Mutating a minibinder against a Nocardia recombinase protein

The target is a resolvase/invertase-type recombinase catalytic domain-containing protein from Nocardia.

Target sequence: MTAKAIGFVRKDLADDPRQDATTIRELADRVGYTLIEMLTPREEIEPDTATWLLARVHEHHAADVAIADERHIPEPMMDAVTAVCSVVTPIRIIPGHVRYPEG

Starting minibinder sequence: SPNYNASLTLIEREIKRIKTPEEKAKVRRRLEGYAFAYRVLYRLGGRDKRELERLYRRVKRMLEAL

Co-folded model of the target and the binder:
């Protein structure tokens, strides 16, 4: 079973959004994720980016969200995303349950 | 503040254009996703708790009508 990931690019926070999308595709290929969608919010139809991303993660049963760097999911949005899945960057994985250690 | 209602309004427009059971199932999954998202955000304890509760109820009504 191959893990599913959603790629996510905040164009308004990126220096080069097209390069960021390429970086995510290369990351997914290298790690072996099935990249099921690349989400690039558009303000006229995605007025609440956090809600929209969480809804798409749930809709697709994605295991991870892949980003080019952590700017794309700033706090407090990162808390919401990692409550339900991990966030993967080229340099590290932010675990989805870091706030709730198993006792 | 975030315009949470705008996304649901777009989905309501999509619902009016549903013609097949497959389209209906796709929209149902999307609405279930929004209900899930609002529940997560509500539990994190943000300043928008009352609005998130109202949005959750709106999504549940849309699911019932679907």
């Amino acid at each position: 079973m191959t893990a599913k990931a959603i790629g996510f690019v905040r164009k308004d926070l990126a220096d080069d959004p097209r390069q960021d999308a390429t970086t995510i595709r290369e990351l997914a290929d290298r790690v072996g994720y099935t990249l099921i969608e690349m989400l690039t919010p558009r303000e006229e139809i995605e007025p609440d980016t956090a809600t929209w991303l969480l809804a798409r993660v749930h809709e697709h049963h994605a295991a991870d969200v892949a980003i080019a760097d952590e700017r794309h999911i700033p706090e407090p949005m990162m808390d919401a995303v990692t409550a339900v899945c991990s966030v993967v960057t080229p340099i590290r994985i932010i675990p989805g349950h870091v706030r709730y250690p198993e006792g | 503040s975030p315009n949470y209602n705008a996304s649901l309004t777009l989905i309501e427009r999509e619902i009016k254009r549903i013609k097949t059971p497959e389209e209906k199932a796709k929209v149902r999954r999307r609405l279930e996703g929004y209900a899930f998202a609002y529940r997560v955000l509500y539990r994190l304890g943000g300043r928008d708790k009352r609005e998130l509760e109202r949005l959750y109820r709106r999504v549940k009504r849309m699911l019932e009508a679907l």

All structures and binding outcomes here are computed predictions, and none comes from an experiment.

What happens if the starting binder takes two mutations, S to V at position 7 and R to A at position 30? The predicted effect is strongly negative. Neither S7, in the binder's first helix, nor R30, in its second, has a steady contact with the target beforehand. The candidate cannot be placed on the target reliably, so contacts offer no explanation and neither mutation can be singled out. The starting sequence remains the working design.

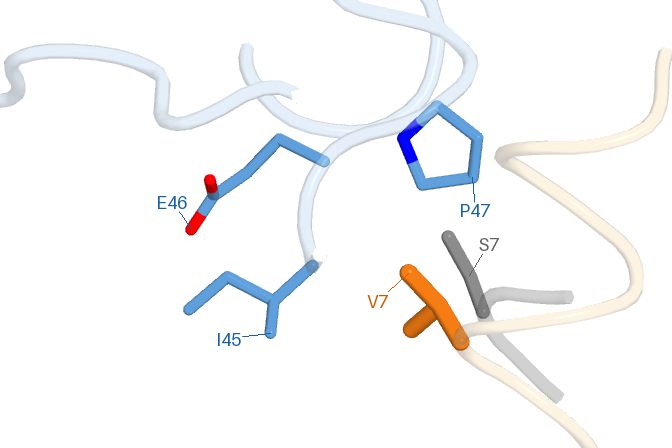
S to V at position 7, with the candidate laid onto the earlier pose near target I45, E46 and P47; in the close-ups the old side chain is gray, the new one orange and the target's residues blue. Dashes in these pictures mark polar contacts in a single prediction; the text follows the consensus of the predictions, so the two can differ.

Does E to G at position 32, in the binder's second helix, make a difference? Predicted binding is essentially unchanged. Neither the glutamate nor the glycine keeps a steady contact with the target, which probably explains the indifference, even though glycine usually makes a helix less stable. The mutation is not kept.

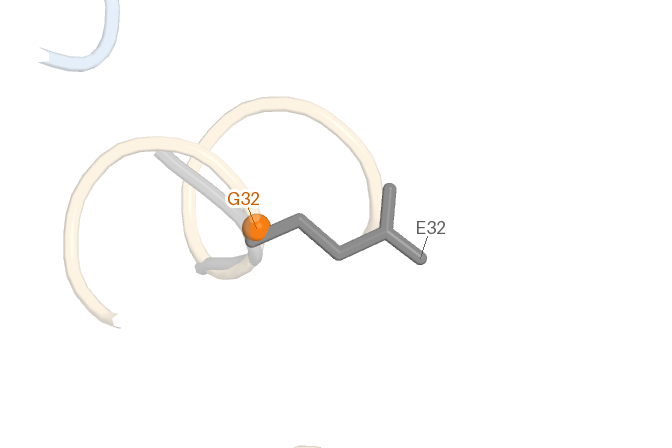
E to G at position 32, with the old binder laid onto the new pose and no target residue close enough to draw.

How does the binder fare with L to K at position 10 and Y to F at position 38? This candidate is a far poorer predicted binder. One mutation adds a positive charge to the first helix and the other removes a hydroxyl from the second, both at positions without steady target contacts so far. No dependable pose emerges, leaving the cause open, and both are dropped.

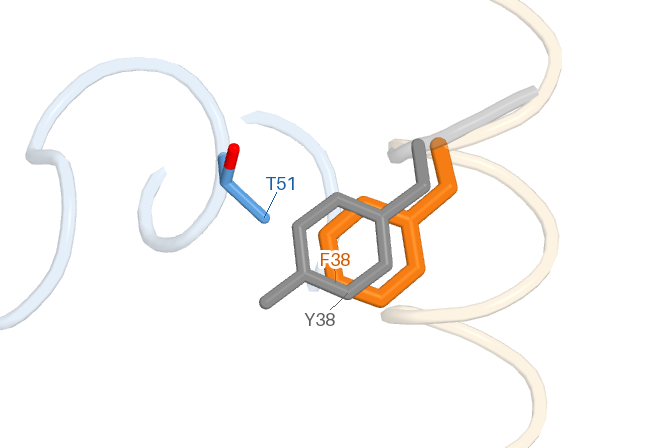
Y to F at position 38, shown with target T51.

What about Y to A at position 4 together with A to P at position 37? The pair is predicted to destabilize the complex severely, and it is discarded. Binder Y4 has no steady target contact, but A37 rests against target L54, as its neighbors V40 and L41 do. The candidate's placement is uncertain. Proline lacks the backbone NH that a helix needs, so it could distort this contact surface, although the loss of the tyrosine may also matter.

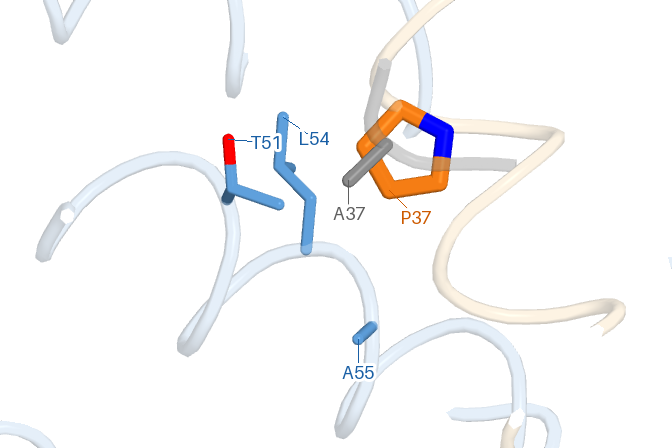
A to P at position 37, shown with target T51, L54 and A55.

What does L to R at position 10 do alone? It is predicted to improve binding. The arginine, like the leucine before it, has no steady target contact, but the pose shifts. Binder Y34 now lies against target W52, A37 reaches target A55, and V40 meets target V84. The benefit seems to come from this fuller seating of the second helix, though the contacts do not show how arginine brings it about. This candidate becomes the working design.

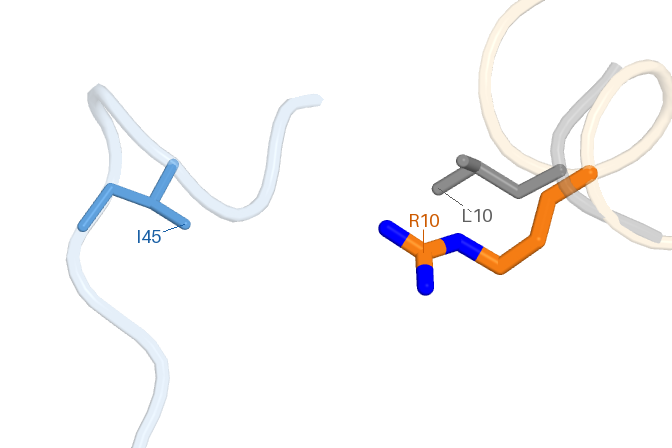
L to R at position 10, shown with target I45.

What follows from A to V at position 37 and L to E at position 41? The result is a large predicted loss. In the working design, binder A37 sits against target T51, L54 and A55, and binder L41 against T51 and L54. With the mutations, no pose can be trusted. Valine may be too bulky for the alanine's place, and glutamate brings a charge to a mostly nonpolar patch. Either could be responsible, and neither is kept.

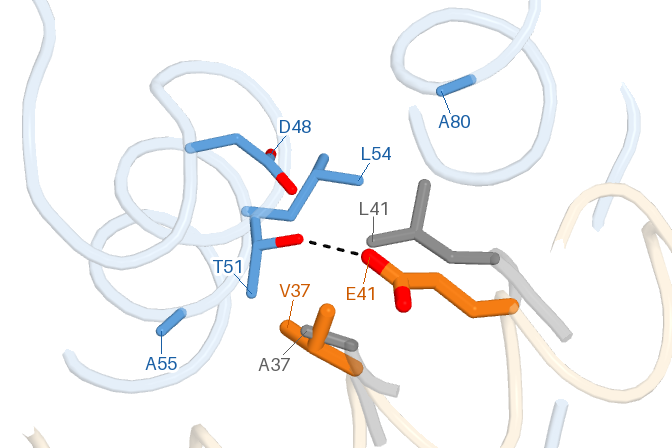
A to V at position 37 and L to E at position 41, shown with target D48, T51, L54, A55 and A80.

How does the complex respond to N to F at position 3 and F to W at position 36? Predicted binding is badly impaired. Binder N3, in the opening loop, originally touches target P47, while F36 lies against target H58 and V84. Both replacements are larger and might crowd these sites, but the candidate has no reliable pose in which to check that. The working design stays as it is.

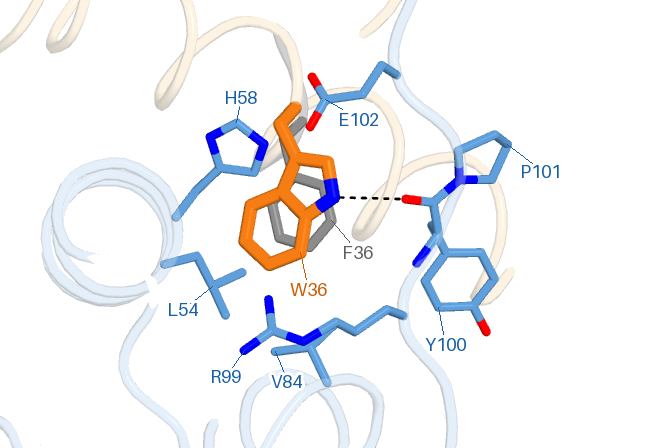
F to W at position 36, shown with target L54, H58, V84 and the stretch from R99 to E102.

What is the effect of Y to F at position 34 combined with L to I at position 41? Together they are predicted to stabilize the complex. The partners do not change: binder residue 34 still meets target T51, W52 and A55, and residue 41 still meets T51 and L54. Any advantage therefore probably lies in finer details. Phenylalanine has no hydroxyl to accommodate at a largely nonpolar site, and isoleucine branches closer to the backbone than leucine does. This comparison cannot divide the credit, and both enter the working design.

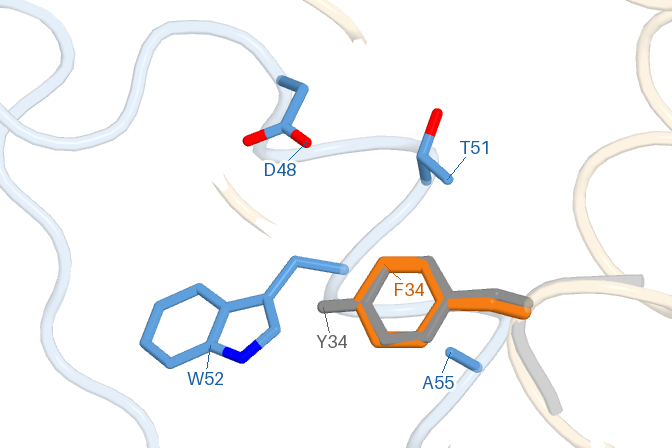
Y to F at position 34, shown with target D48, T51, W52 and A55.

Where does F to H at position 34 lead? It gives a poorer predicted binder. The phenylalanine's contacts with target T51, W52 and A55 disappear, and the binder adopts a different pose in which the histidine touches target A83. A smaller, more polar ring appears less able to hold the second helix at the original patch. F34 is retained.

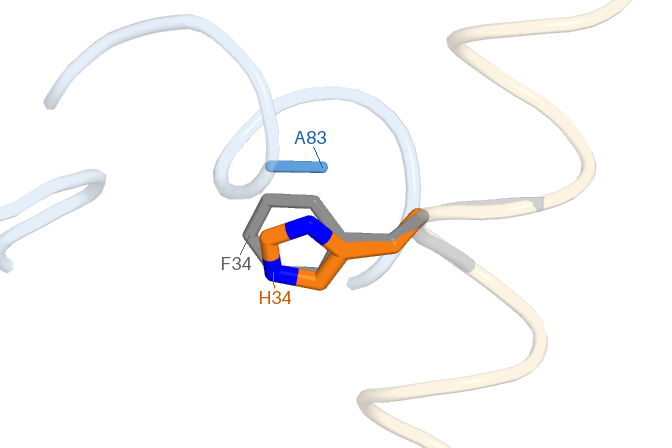
F to H at position 34, with the old binder laid onto the new pose and target A83 drawn.

What happens with R to L at position 10, which restores the starting residue, and R to D at position 30? The predicted effect is positive. Binder R10 only grazes target E46, whereas L10 settles against the nonpolar target I45. Binder R30 touches target E59 and forms a salt bridge with it, but lies near the like charge of target R56. Aspartate reverses this arrangement, bridging to R56 while lying near E59.

Elsewhere, binder R29 now touches target E59, and S7 rests against target W52 and hydrogen bonds to it. Binder A37 loses target A55, and I41 loses T51. A plausible reading is that D30 and R29 give each of the two target charges a suitable partner while the first helix engages more closely. Neither mutation is isolated here, and both are carried forward.

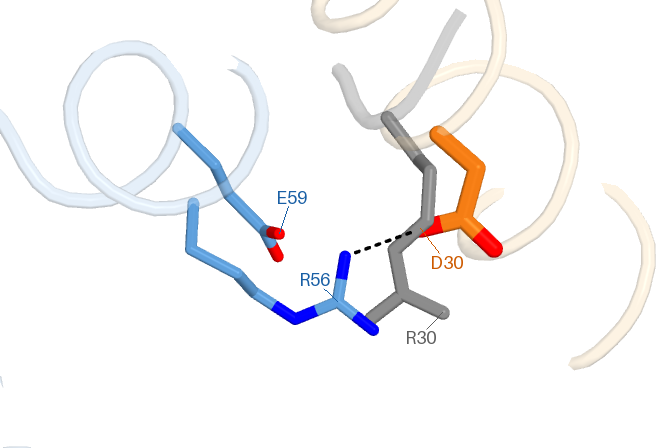
R to D at position 30, shown with target R56 and E59.

How does P to V at position 2, in the binder's opening loop, turn out? It brings a predicted loss. Proline only brushes target P47, and valine makes similarly faint contact with P47 and D48. Meanwhile, binder L10 loses its contact with target I45. Proline's rigidity may help position the start of the first helix, though the contacts give little to go on. P2 stays.

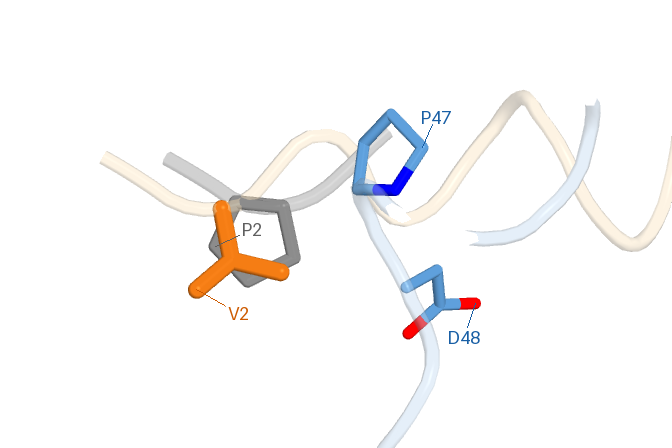
P to V at position 2, shown with target P47 and D48.

What does I to L at position 41 do by itself? It is predicted to impair binding sharply. Both side chains lie against target L54, so the visible changes are elsewhere. Binder S7 gains a backbone hydrogen bond to target D48, but L10 loses target I45, F34 loses target A55, and the salt bridge from D30 to target R56 breaks. The shape of residue 41 seems to influence how the whole binder sits, which suggests that isoleucine contributed to the earlier paired gain. The working design keeps I41.

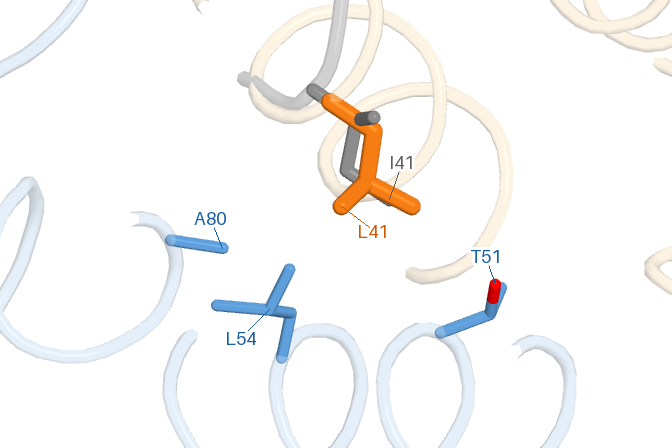
I to L at position 41, shown with target T51, L54 and A80.

What comes of S to L at position 7? The candidate is a much poorer predicted binder and is set aside. The binder's serine hydrogen bonds to target D48 and W52 and also rests against W52. Leucine touches D48, T51 and W52 but makes neither hydrogen bond, and binder L10 parts from target I45. In this pose, the site appears to suit a small polar side chain, with added nonpolar bulk a poor exchange for the hydroxyl.

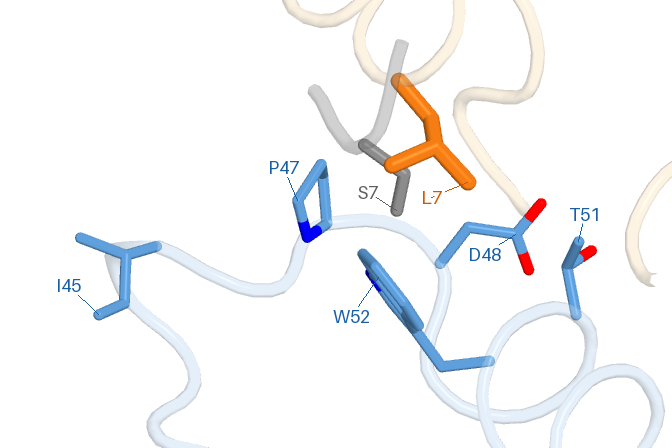
S to L at position 7, shown with target I45, P47, D48, T51 and W52.

What is the outcome of N to H at position 3 with F to W at position 36? The predicted effect is heavily negative. Binder N3 only skims target P47 and D48, while H3 lies against P47 and makes a hydrogen bond with it, backbone to backbone. Binder W36 keeps the phenylalanine's contacts with target H58 and V84 and adds L54. Binder S7 also gains a backbone hydrogen bond to target D48, and R43 reaches target P101.

These added contacts do not explain the loss. Tryptophan at position 36 is common to this candidate and an earlier unfavorable one, but both also change position 3, so it is only a suspect. Neither mutation is adopted.

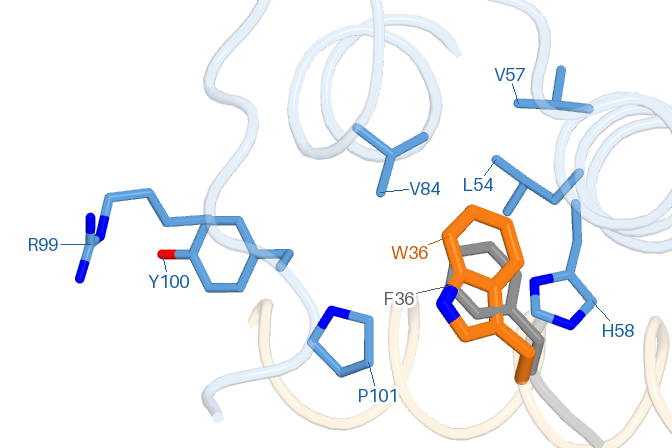
F to W at position 36, shown with target L54, V57, H58, V84, R99, Y100 and P101.

How do P to V at position 2 and I to L at position 41 behave together? They are predicted to destabilize the complex greatly. Binder residue 2 still just grazes target P47, and residue 41 still meets target L54, so the contacts reveal little. Each mutation is unfavorable alone, and there is no sign that one compensates for the other. The working design is unchanged.

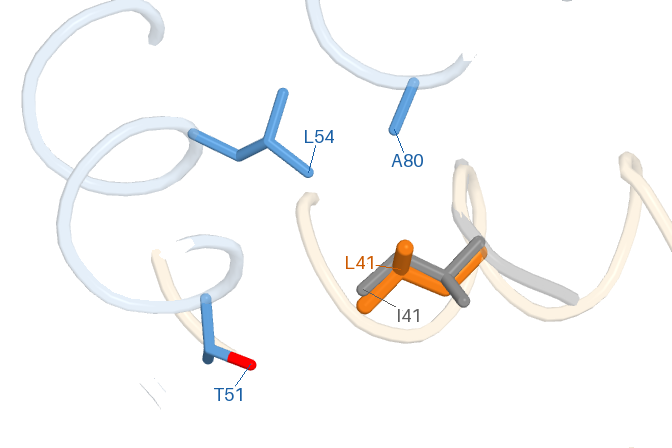
I to L at position 41, shown with target T51, L54 and A80.

What if F to Y at position 34 accompanies I to L at position 41? Again there is a large predicted loss. Binder F34 lies against target T51, W52 and A55, and I41 against L54, but the candidate yields no credible pose. These mutations undo the earlier paired gain, now with L10 and D30 present. Since leucine at position 41 is costly alone, this result cannot establish the tyrosine's share. Both are rejected.

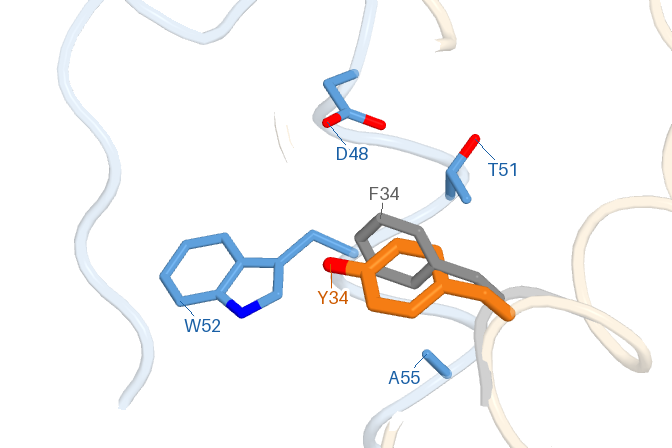
F to Y at position 34, shown with target D48, T51, W52 and A55.

And what does F to Y at position 34 do alone? It is predicted to impair binding, though less than the pair does. Tyrosine keeps the contacts with target T51, W52 and A55. Binder N3 gains a hydrogen bond between its backbone and that of target P47, and I41 regains target T51. However, S7 loses both its hydrogen bond and its close contact with target W52, and R29 no longer rests against target E59. The extra hydroxyl may disturb the fit around W52. Since histidine is also unfavorable here, a fully nonpolar ring seems preferable, and F34 stays.

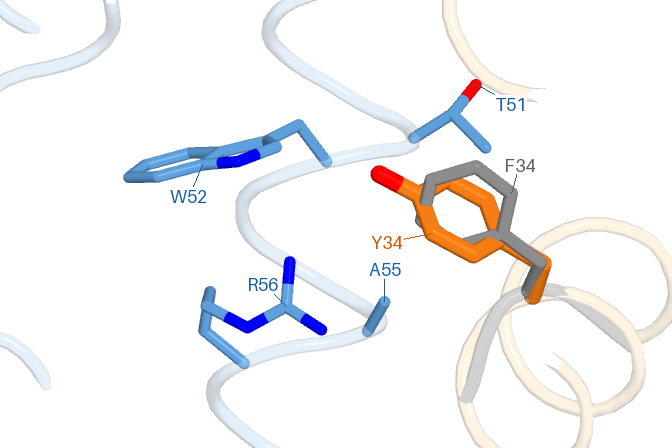
F to Y at position 34, shown with target T51, W52, A55 and R56.

The best design overall is therefore the working design, which differs from the start by R to D at position 30, Y to F at position 34 and L to I at position 41. Position 10 has returned to leucine. It is a far better predicted binder than the starting design, and its interface is modelled with confidence.

Final sequence: SPNYNASLTLIEREIKRIKTPEEKAKVRRDLEGFAFAYRVIYRLGGRDKRELERLYRRVKRMLEAL

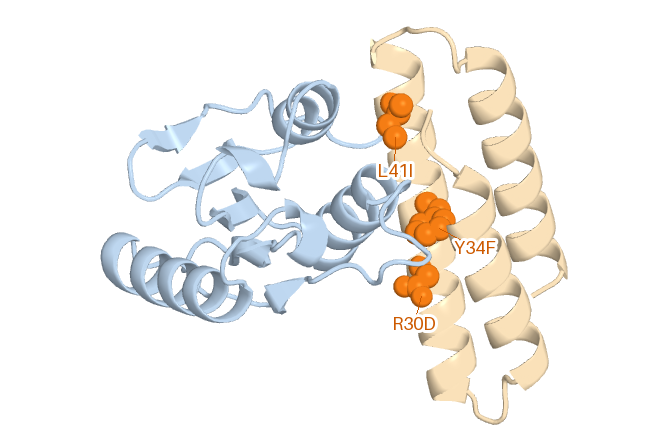
The whole final complex, with the target in pale blue, the binder in pale orange and the side chains that differ from the start as orange spheres.

For this target, the predictions favor a largely nonpolar face on the binder's second helix. Phenylalanine at position 34 covers target T51, W52 and A55, and isoleucine at position 41 meets target L54. Around them, binder A37 fits against target T51 and L54, F36 against H58 and V84, Y38 against T51, V40 against L54 and V84, and L44 against D79 and A80. The evidence is most direct for positions 34 and 41, as the others are changed only in pairs or not at all.

Beside that face, the predictions favor complementary charges, with binder D30 bridging to target R56 and R29 to target E59. Like charges remain close, binder K26 to target R56 and D30 to target E59. On the first helix, the favored residues are a small hydrogen-bonding serine at position 7, facing target D48 and W52, and, alongside D30, leucine at position 10 against target I45. Proline is preferred to valine at position 2.

The predictions argue against a more polar ring at position 34, leucine in place of isoleucine at position 41, and a bulky nonpolar residue at position 7. More tentatively, they discourage proline or valine at position 37, glutamate at position 41 and tryptophan at position 36. Extra contacts do not by themselves bring a predicted gain, so a mutation is best judged by how the whole interface responds.